# Mutations in an antibody Fv directed at a thiamine-binding protein domain

Target, a thiamine-binding protein domain-containing protein: MPSFRATIQITGLRPGHAPEEVMDMAVAAVGASHVVEANQLDIVAGIPRITVRFMVVASEYDAENQFARNAAVSMAHGVNMVATTGALRTFRRSAGKWLTV

Starting Fv, heavy chain (HC) and light chain (LC): VH: EVKLVESGPELKKPGETVKISCKASGFDITEYAINWVKQAPGKGLKWMGWIVDSKGKTTYADDFKGRFAFSLETSASTAYLQINNLKNEDTATYFCARDMNDFGAMGYWGQGTTLTVSS VL: DIVMTQAPATLSVTPGDRVSLSCRASQSVYSFLYWYQQKSHESPRLLLKYGSQRLSGIPSRFSGSGSGSDFTLTINSVEPEDVGMYYCQNGFSTPYTFGGGTKLEIK

Here is the predicted structure of the unmutated complex.
Amino acid sequence: MPSFRATIQITGLRPGHAPEEVMDMAVAAVGASHVVEANQLDIVAGIPRITVRFMVVASEYDAENQFARNAAVSMAHGVNMVATTGALRTFRRSAGKWLTV
Amino acid sequence: EVKLVESGPELKKPGETVKISCKASGFDITEYAINWVKQAPGKGLKWMGWIVDSKGKTTYADDFKGRFAFSLETSASTAYLQINNLKNEDTATYFCARDMNDFGAMGYWGQGTTLTVSS
Amino acid sequence: DIVMTQAPATLSVTPGDRVSLSCRASQSVYSFLYWYQQKSHESPRLLLKYGSQRLSGIPSRFSGSGSGSDFTLTINSVEPEDVGMYYCQNGFSTPYTFGGGTKLEIK
Repeated sequence: MPSFRATIQITGLRPGHAPEEVMDMAVAAVGASHVVEANQLDIVAGIPRITVRFMVVASEYDAENQFARNAAVSMAHGVNMVATTGALRTFRRSAGKWLTV
Repeated sequence: EVKLVESGPELKKPGETVKISCKASGFDITEYAINWVKQAPGKGLKWMGWIVDSKGKTTYADDFKGRFAFSLETSASTAYLQINNLKNEDTATYFCARDMNDFGAMGYWGQGTTLTVSS
Repeated sequence: DIVMTQAPATLSVTPGDRVSLSCRASQSVYSFLYWYQQKSHESPRLLLKYGSQRLSGIPSRFSGSGSGSDFTLTINSVEPEDVGMYYCQNGFSTPYTFGGGTKLEIK
């Protein structure tokens, strides 16, 4: 199963929510359709960033990439219910590298 | 400029009710959670919970479920903390505080309201 | 609930000393750890966010390090005006919780 990661910048919390809820929403959104391998929350250039690593069921190369992009969009949608967001990126693990997809 | 100005000191007897106000200026009170924090004399800080107006949502820490009620008067840009059936252990300074939208960082604080409950 | 433990309870120091205040969380708060200073009869003042980022107007002698569950506030050269209480706060999950505080005083 090919491995991907989706990253999203978090620029603020909507009132009445805590950072734990943002992480839970991100993981749940990807996990609804894919196996979540790991998650991470770090501060990059002063901005919190969530990373979710996941696997897509093996199929055609382009179809796999599209499933991963759709998962990233679902993650962003779920996170936006509790937070404001910045950059959303999707990467594929290929030959020891993370390639933008 | 963001400011939070609390009501003056209160002297009460056990069994009475108090309502502490926190007037906000420099921001729209409906856009931020207003936190309440208790500090008993000589003690540390204890988060009581928060109120957000957009959903009517309140969150109370476990020790403050019951006799404590948060409310907002948005037309007056004022948050309130009401404590019913006062007890001696309610003697404390009560702060209102606003988030910075920095994930629970309280960057703006009222000056504190001192409440004394004694027989 | 995340329990925040601060040590030592009291630091008695001479101006110019370098001091370190410890804060430990009972579980990871990632980088969602905040440091406050409270001088006598004042409101708390937010010093550092995300464990290490100084707010505008905070002197550069204040610095923070750590992530996860172990954090340190360092005052590189203590000044007399630094006397007061220092609190760390879990900002990752509710209930938000504070450490018991470290009292900084001058010998």

The site comprises a target strand and loop running from I10 to A18, a helix bearing P19, E20 and M23, and a nonpolar strand surface formed by L41, I43 and P48. The HC mainly covers the first segment and the LC the other two. Binder residues carry an HC or LC label, and numbering is sequential along each chain. Every reported effect rests on a computed assessment of a predicted interface, so neither structures nor outcomes are measured.

## LC F92W

LC F92, in CDR-L3, rests against target P19, E20 and L41 and shares a backbone hydrogen bond with E20. If it becomes tryptophan, predicted binding is comparable, and the parent sequence stands. The larger ring keeps these contacts and reaches target M23, without evident benefit.

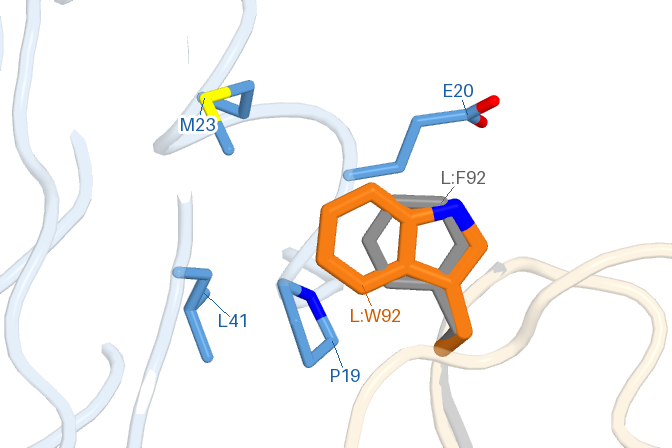
LC F92W beside target P19, E20, M23 and L41, with the old side chain gray, the new one orange and target residues blue. These views use one predicted model apiece and draw its polar contacts as dashes; the discussion ignores those that don't recur across predictions.

## HC W50Y/K57S

In CDR-H2, HC W50 lies against target G16 and H17, which HC K57 only grazes. Checked in silico, the pair looks like a major downgrade and is dropped. The variant cannot be placed reliably on the target. Losing the broad indole surface may be responsible, but the two mutations are not separated.

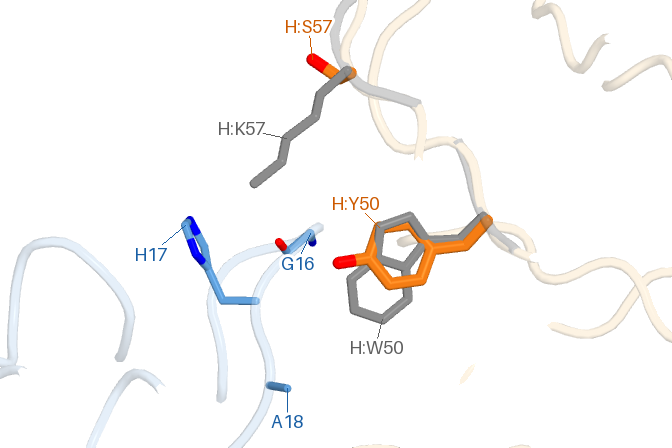
HC W50Y/K57S overlaid on the parent pose, with target G16, H17 and A18.

## HC G104P

HC G104, in CDR-H3, makes marginal contact with target L13. The binder bearing proline here is predicted to underperform the parent sequence, so glycine stays. Proline gains a contact with target P19, but its rigid backbone may suit the loop poorly.

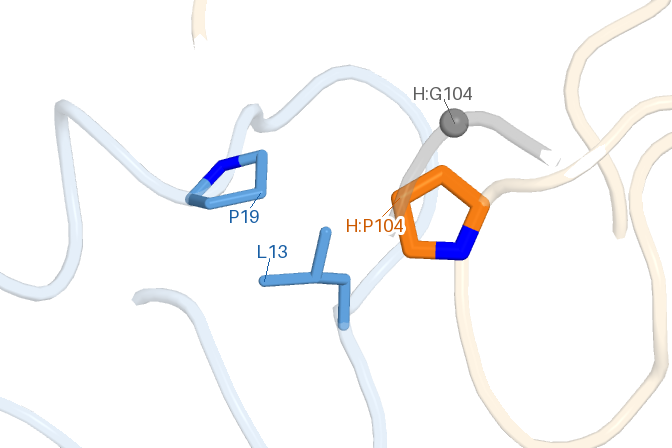
HC G104P with target L13 and P19.

## LC G91D

LC G91, in CDR-L3, just brushes target P19. With aspartate, the expected outcome is much looser binding, and the mutation is discarded. No dependable binding mode emerges, possibly because a carboxylate is costly to bury beside the nonpolar proline ring.

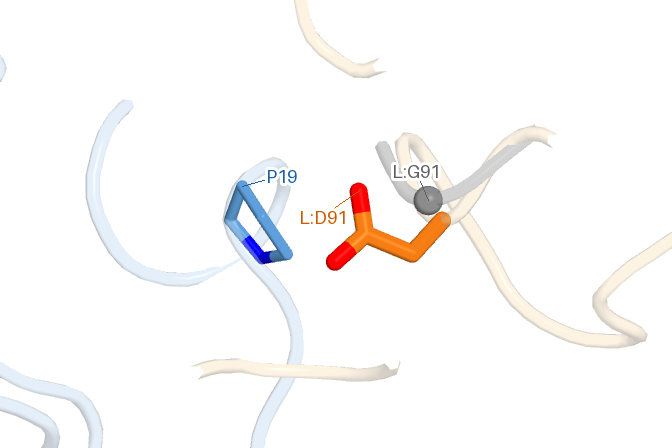
LC G91D overlaid on the parent pose, with target P19.

## HC Y32H

HC Y32, in CDR-H1, skims target P15. The histidine variant behaves as an equivalent binder in the prediction and is not adopted. Its contact is equally faint, which suggests that this ring contributes little directly.

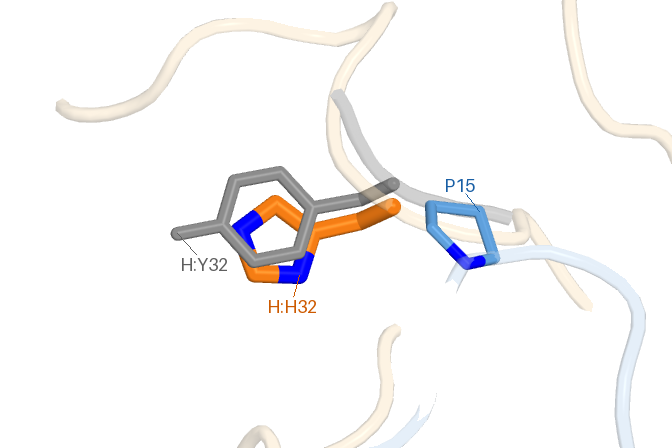
HC Y32H with target P15.

## LC F92M/Y96L

LC F92 contacts target P19, E20 and L41, while LC Y96, also in CDR-L3, lightly touches H17, A18 and P19. If both mutations are made, binding is expected to be far poorer, and neither is kept. Methionine preserves the contacts and backbone bond, whereas leucine has no stable target contact. The tyrosine may matter more than its light contacts imply, although losing either aromatic ring could contribute.

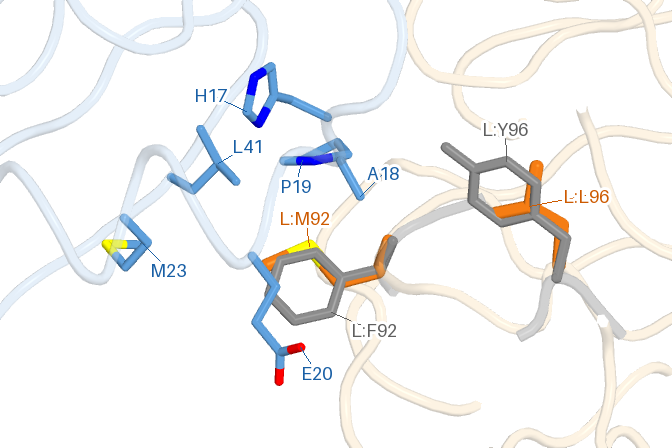
LC F92M/Y96L with target H17, A18, P19, E20, M23 and L41.

## HC D102N

HC D102, in CDR-H3, has no persistent contact with the target. Computationally, asparagine looks like an upgrade, and this variant becomes the parent sequence. HC N102 settles against target L13 and hydrogen-bonds to its backbone. The amide is close to aspartate in size but is neutral and can donate a hydrogen bond, which probably suits an exposed backbone beside a nonpolar side chain.

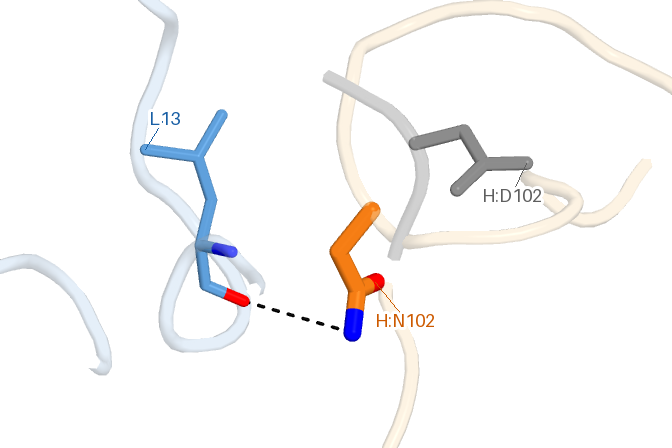
HC D102N with target L13.

## LC F92W on the HC N102 background

In this parent sequence, LC F92 meets target P19 and E20 and retains its backbone bond. The binder bearing tryptophan is predicted to perform like the parent, which is retained. The indole again adds target M23, and again the extra contact appears insufficient.

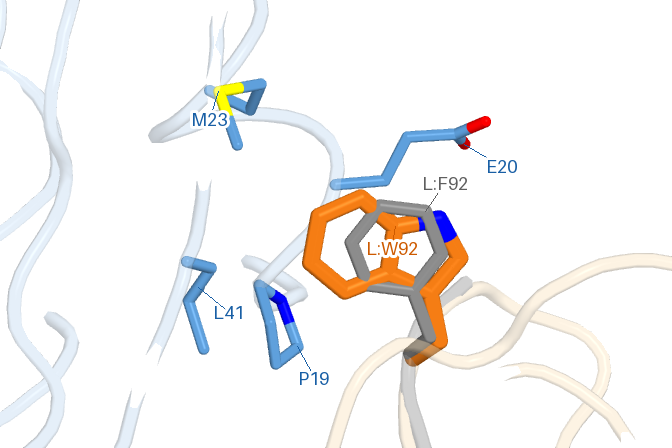
LC F92W with target P19, E20, M23 and L41.

## HC F103M

HC F103, in CDR-H3, covers target I10, T11, G12, L13 and P48. With methionine, computed binding is on par with the parent sequence, and phenylalanine stays. Methionine gives up target T11 and G12 but picks up P19, suggesting that a flexible hydrophobic chain can fill this space about as well as a ring.

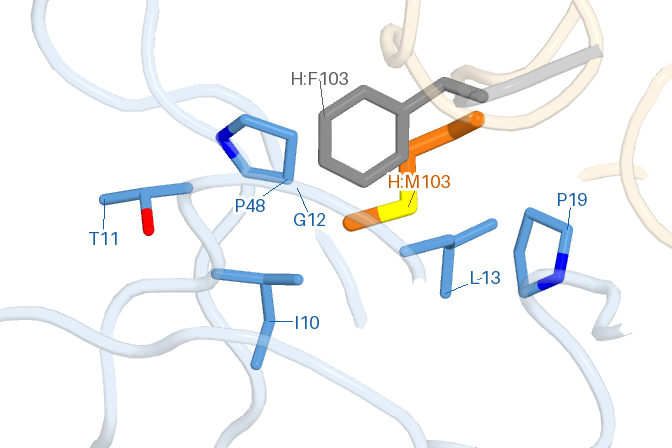
HC F103M with target I10, T11, G12, L13, P19 and P48.

## HC Y32F/LC F92R

HC Y32 grazes target P15, and LC F92 lies against P19 and E20. The double variant is modelled as a compromised binder and is set aside. HC F32 keeps the faint contact. LC R92 holds the backbone bond and forms a salt bridge with target E20, but it leaves P19, and LC Y30 loses target L41. The ion pair may not repay the lost nonpolar packing, though the HC mutation could also play a part.

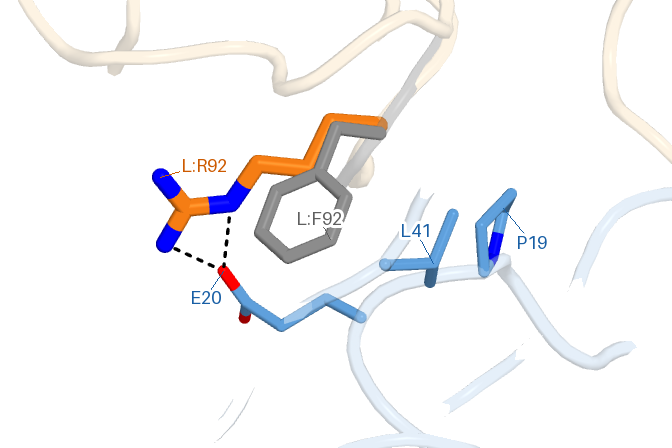
LC F92R with target P19, E20 and L41.

## LC Y30W/F92W

LC Y30, in CDR-L1, contacts target M23 and L41, while LC F92 covers P19 and E20. If both become tryptophan, predicted binding is better, and both enter the parent sequence. LC W30 adds target Q40, and LC W92 adds M23 and L41. Because LC F92W alone is neutral on the same background, the gain appears to need LC Y30W, either by itself or through the two indoles jointly covering the nonpolar patch.

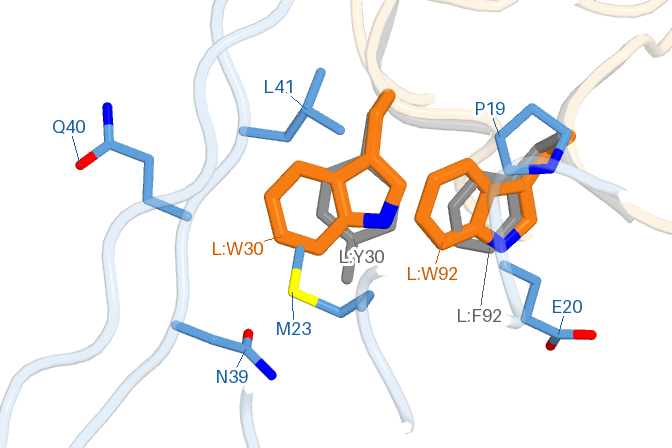
LC Y30W/F92W with target P19, E20, M23, N39, Q40 and L41.

## LC G91K/W92Y

LC G91 brushes target P19, and LC W92 spans P19, E20, M23 and L41. In silico, this pair looks like a downgrade and is not carried forward. Lysine still scarcely reaches target P19, and tyrosine loses M23 and L41, although HC V52 gains a contact with target G16. Reduced aromatic coverage and the new charge are both plausible causes.

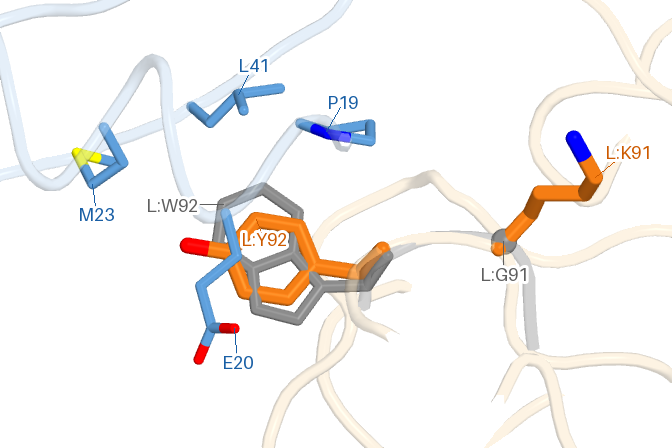
LC G91K/W92Y with target P19, E20, M23 and L41.

## HC Y32H/LC Y50F

HC Y32 skims target P15, and LC Y50, in CDR-L2, rests on I43 and P48. The binder bearing both mutations is predicted to outperform the parent sequence and replaces it. The contacts are unchanged and do not explain the gain. Removing a hydroxyl beside nonpolar residues may help, given that HC Y32H alone is neutral in the starting Fv, but LC Y50F is not tested separately.

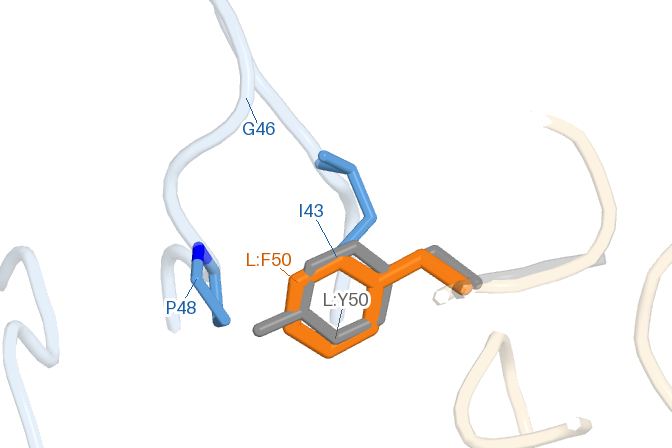
LC Y50F with target I43, G46 and P48.

## HC N102D/LC W92K

HC N102 bonds to the backbone of target L13, and LC W92 covers P19, E20, M23 and L41. The expected outcome of this pair is looser binding, so the parent sequence stands. Aspartate loses its hold on target L13. Lysine keeps only target E20, adding a salt bridge, while LC W30 trades target Q40 for P19 and E20. Losses at either mutated position could account for the decline.

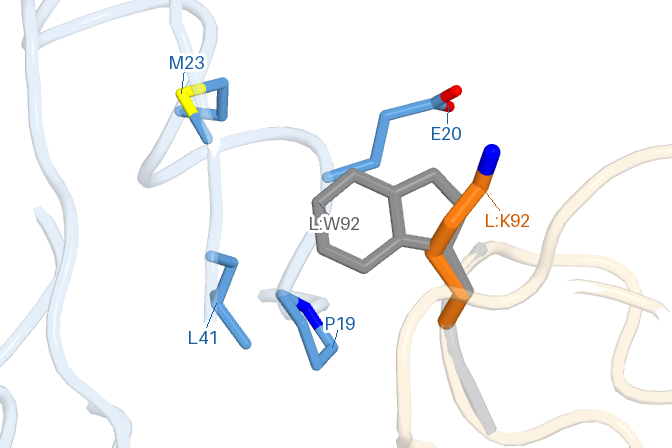
LC W92K with target P19, E20, M23 and L41.

## LC F50E/G91P

LC F50 lies on target I43 and P48, and LC G91 grazes P19. The variant behaves as a severely compromised binder in the prediction and is rejected. Its position on the target is uncertain. Glutamate would put a charge against a nonpolar surface, and proline could distort CDR-L3.

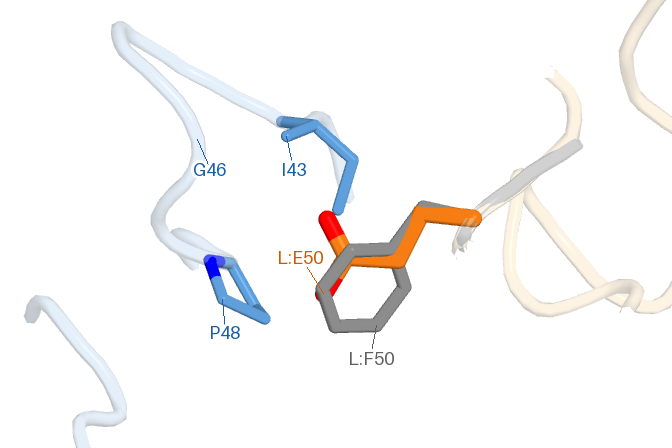
LC F50E overlaid on the parent pose, with target I43, G46 and P48.

## HC V52I/LC Y96D

HC V52, in CDR-H2, contacts target P15 and G16, while LC Y96 lightly touches H17, A18 and P19. If both mutations are made, binding is expected to be much poorer, and the parent sequence is kept. Isoleucine preserves valine's contacts, but aspartate makes no lasting ones. HC W50 also loses its packing against target H17, as does HC N102 against target L13. LC Y96 may support the neighboring HC loops, although its role is not isolated.

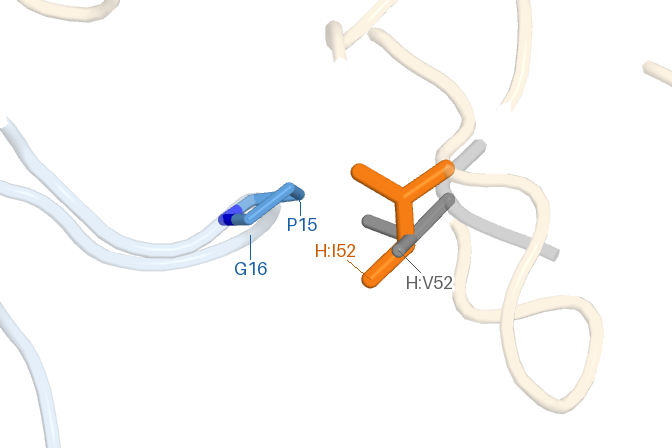
HC V52I with target P15 and G16.

## HC Y32H/D102N with LC Y30W/Y50F/F92W

The best design overall carries these five mutations: VH: EVKLVESGPELKKPGETVKISCKASGFDITEHAINWVKQAPGKGLKWMGWIVDSKGKTTYADDFKGRFAFSLETSASTAYLQINNLKNEDTATYFCARDMNNFGAMGYWGQGTTLTVSS VL: DIVMTQAPATLSVTPGDRVSLSCRASQSVWSFLYWYQQKSHESPRLLLKFGSQRLSGIPSRFSGSGSGSDFTLTINSVEPEDVGMYYCQNGWSTPYTFGGGTKLEIK

Its interface is modelled with confidence, and its predicted binding is far better than that of the starting Fv.

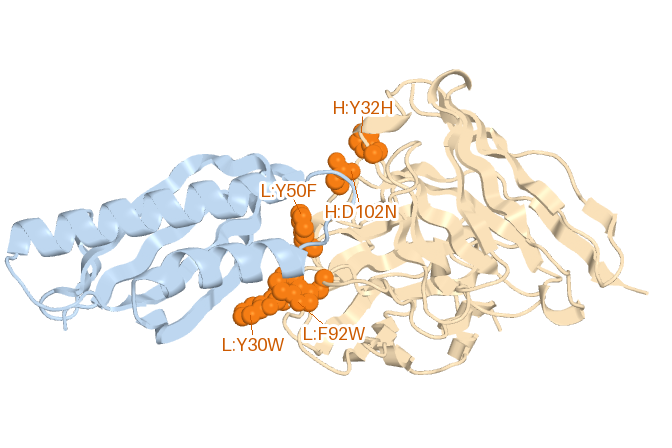
The final complex, with the target pale blue, the binder pale orange and side chains that differ from the start as orange spheres.

The predictions favor broad nonpolar coverage supported by hydrogen bonds to the target backbone. On the LC, this means W30 and W92 together over target M23 and L41, with the backbone bond to E20 intact, and an aromatic ring at LC 50 over target I43 and P48. On the HC, it means a neutral amide at 102 for the backbone of target L13, and phenylalanine or methionine at 103 against target I10, L13 and P48. HC W50, HC V52 and LC F32 also carry contacts, though none is varied alone. HC 32 accepts tyrosine or histidine.

The predictions disfavor proline at HC 104 and aspartate at LC 91. With less certainty, because the evidence comes from paired mutations, they also argue against other replacements of LC G91, loss of HC W50 or LC Y96, a negative charge at LC 50, and exchanging the ring at LC 92 for a salt bridge to target E20.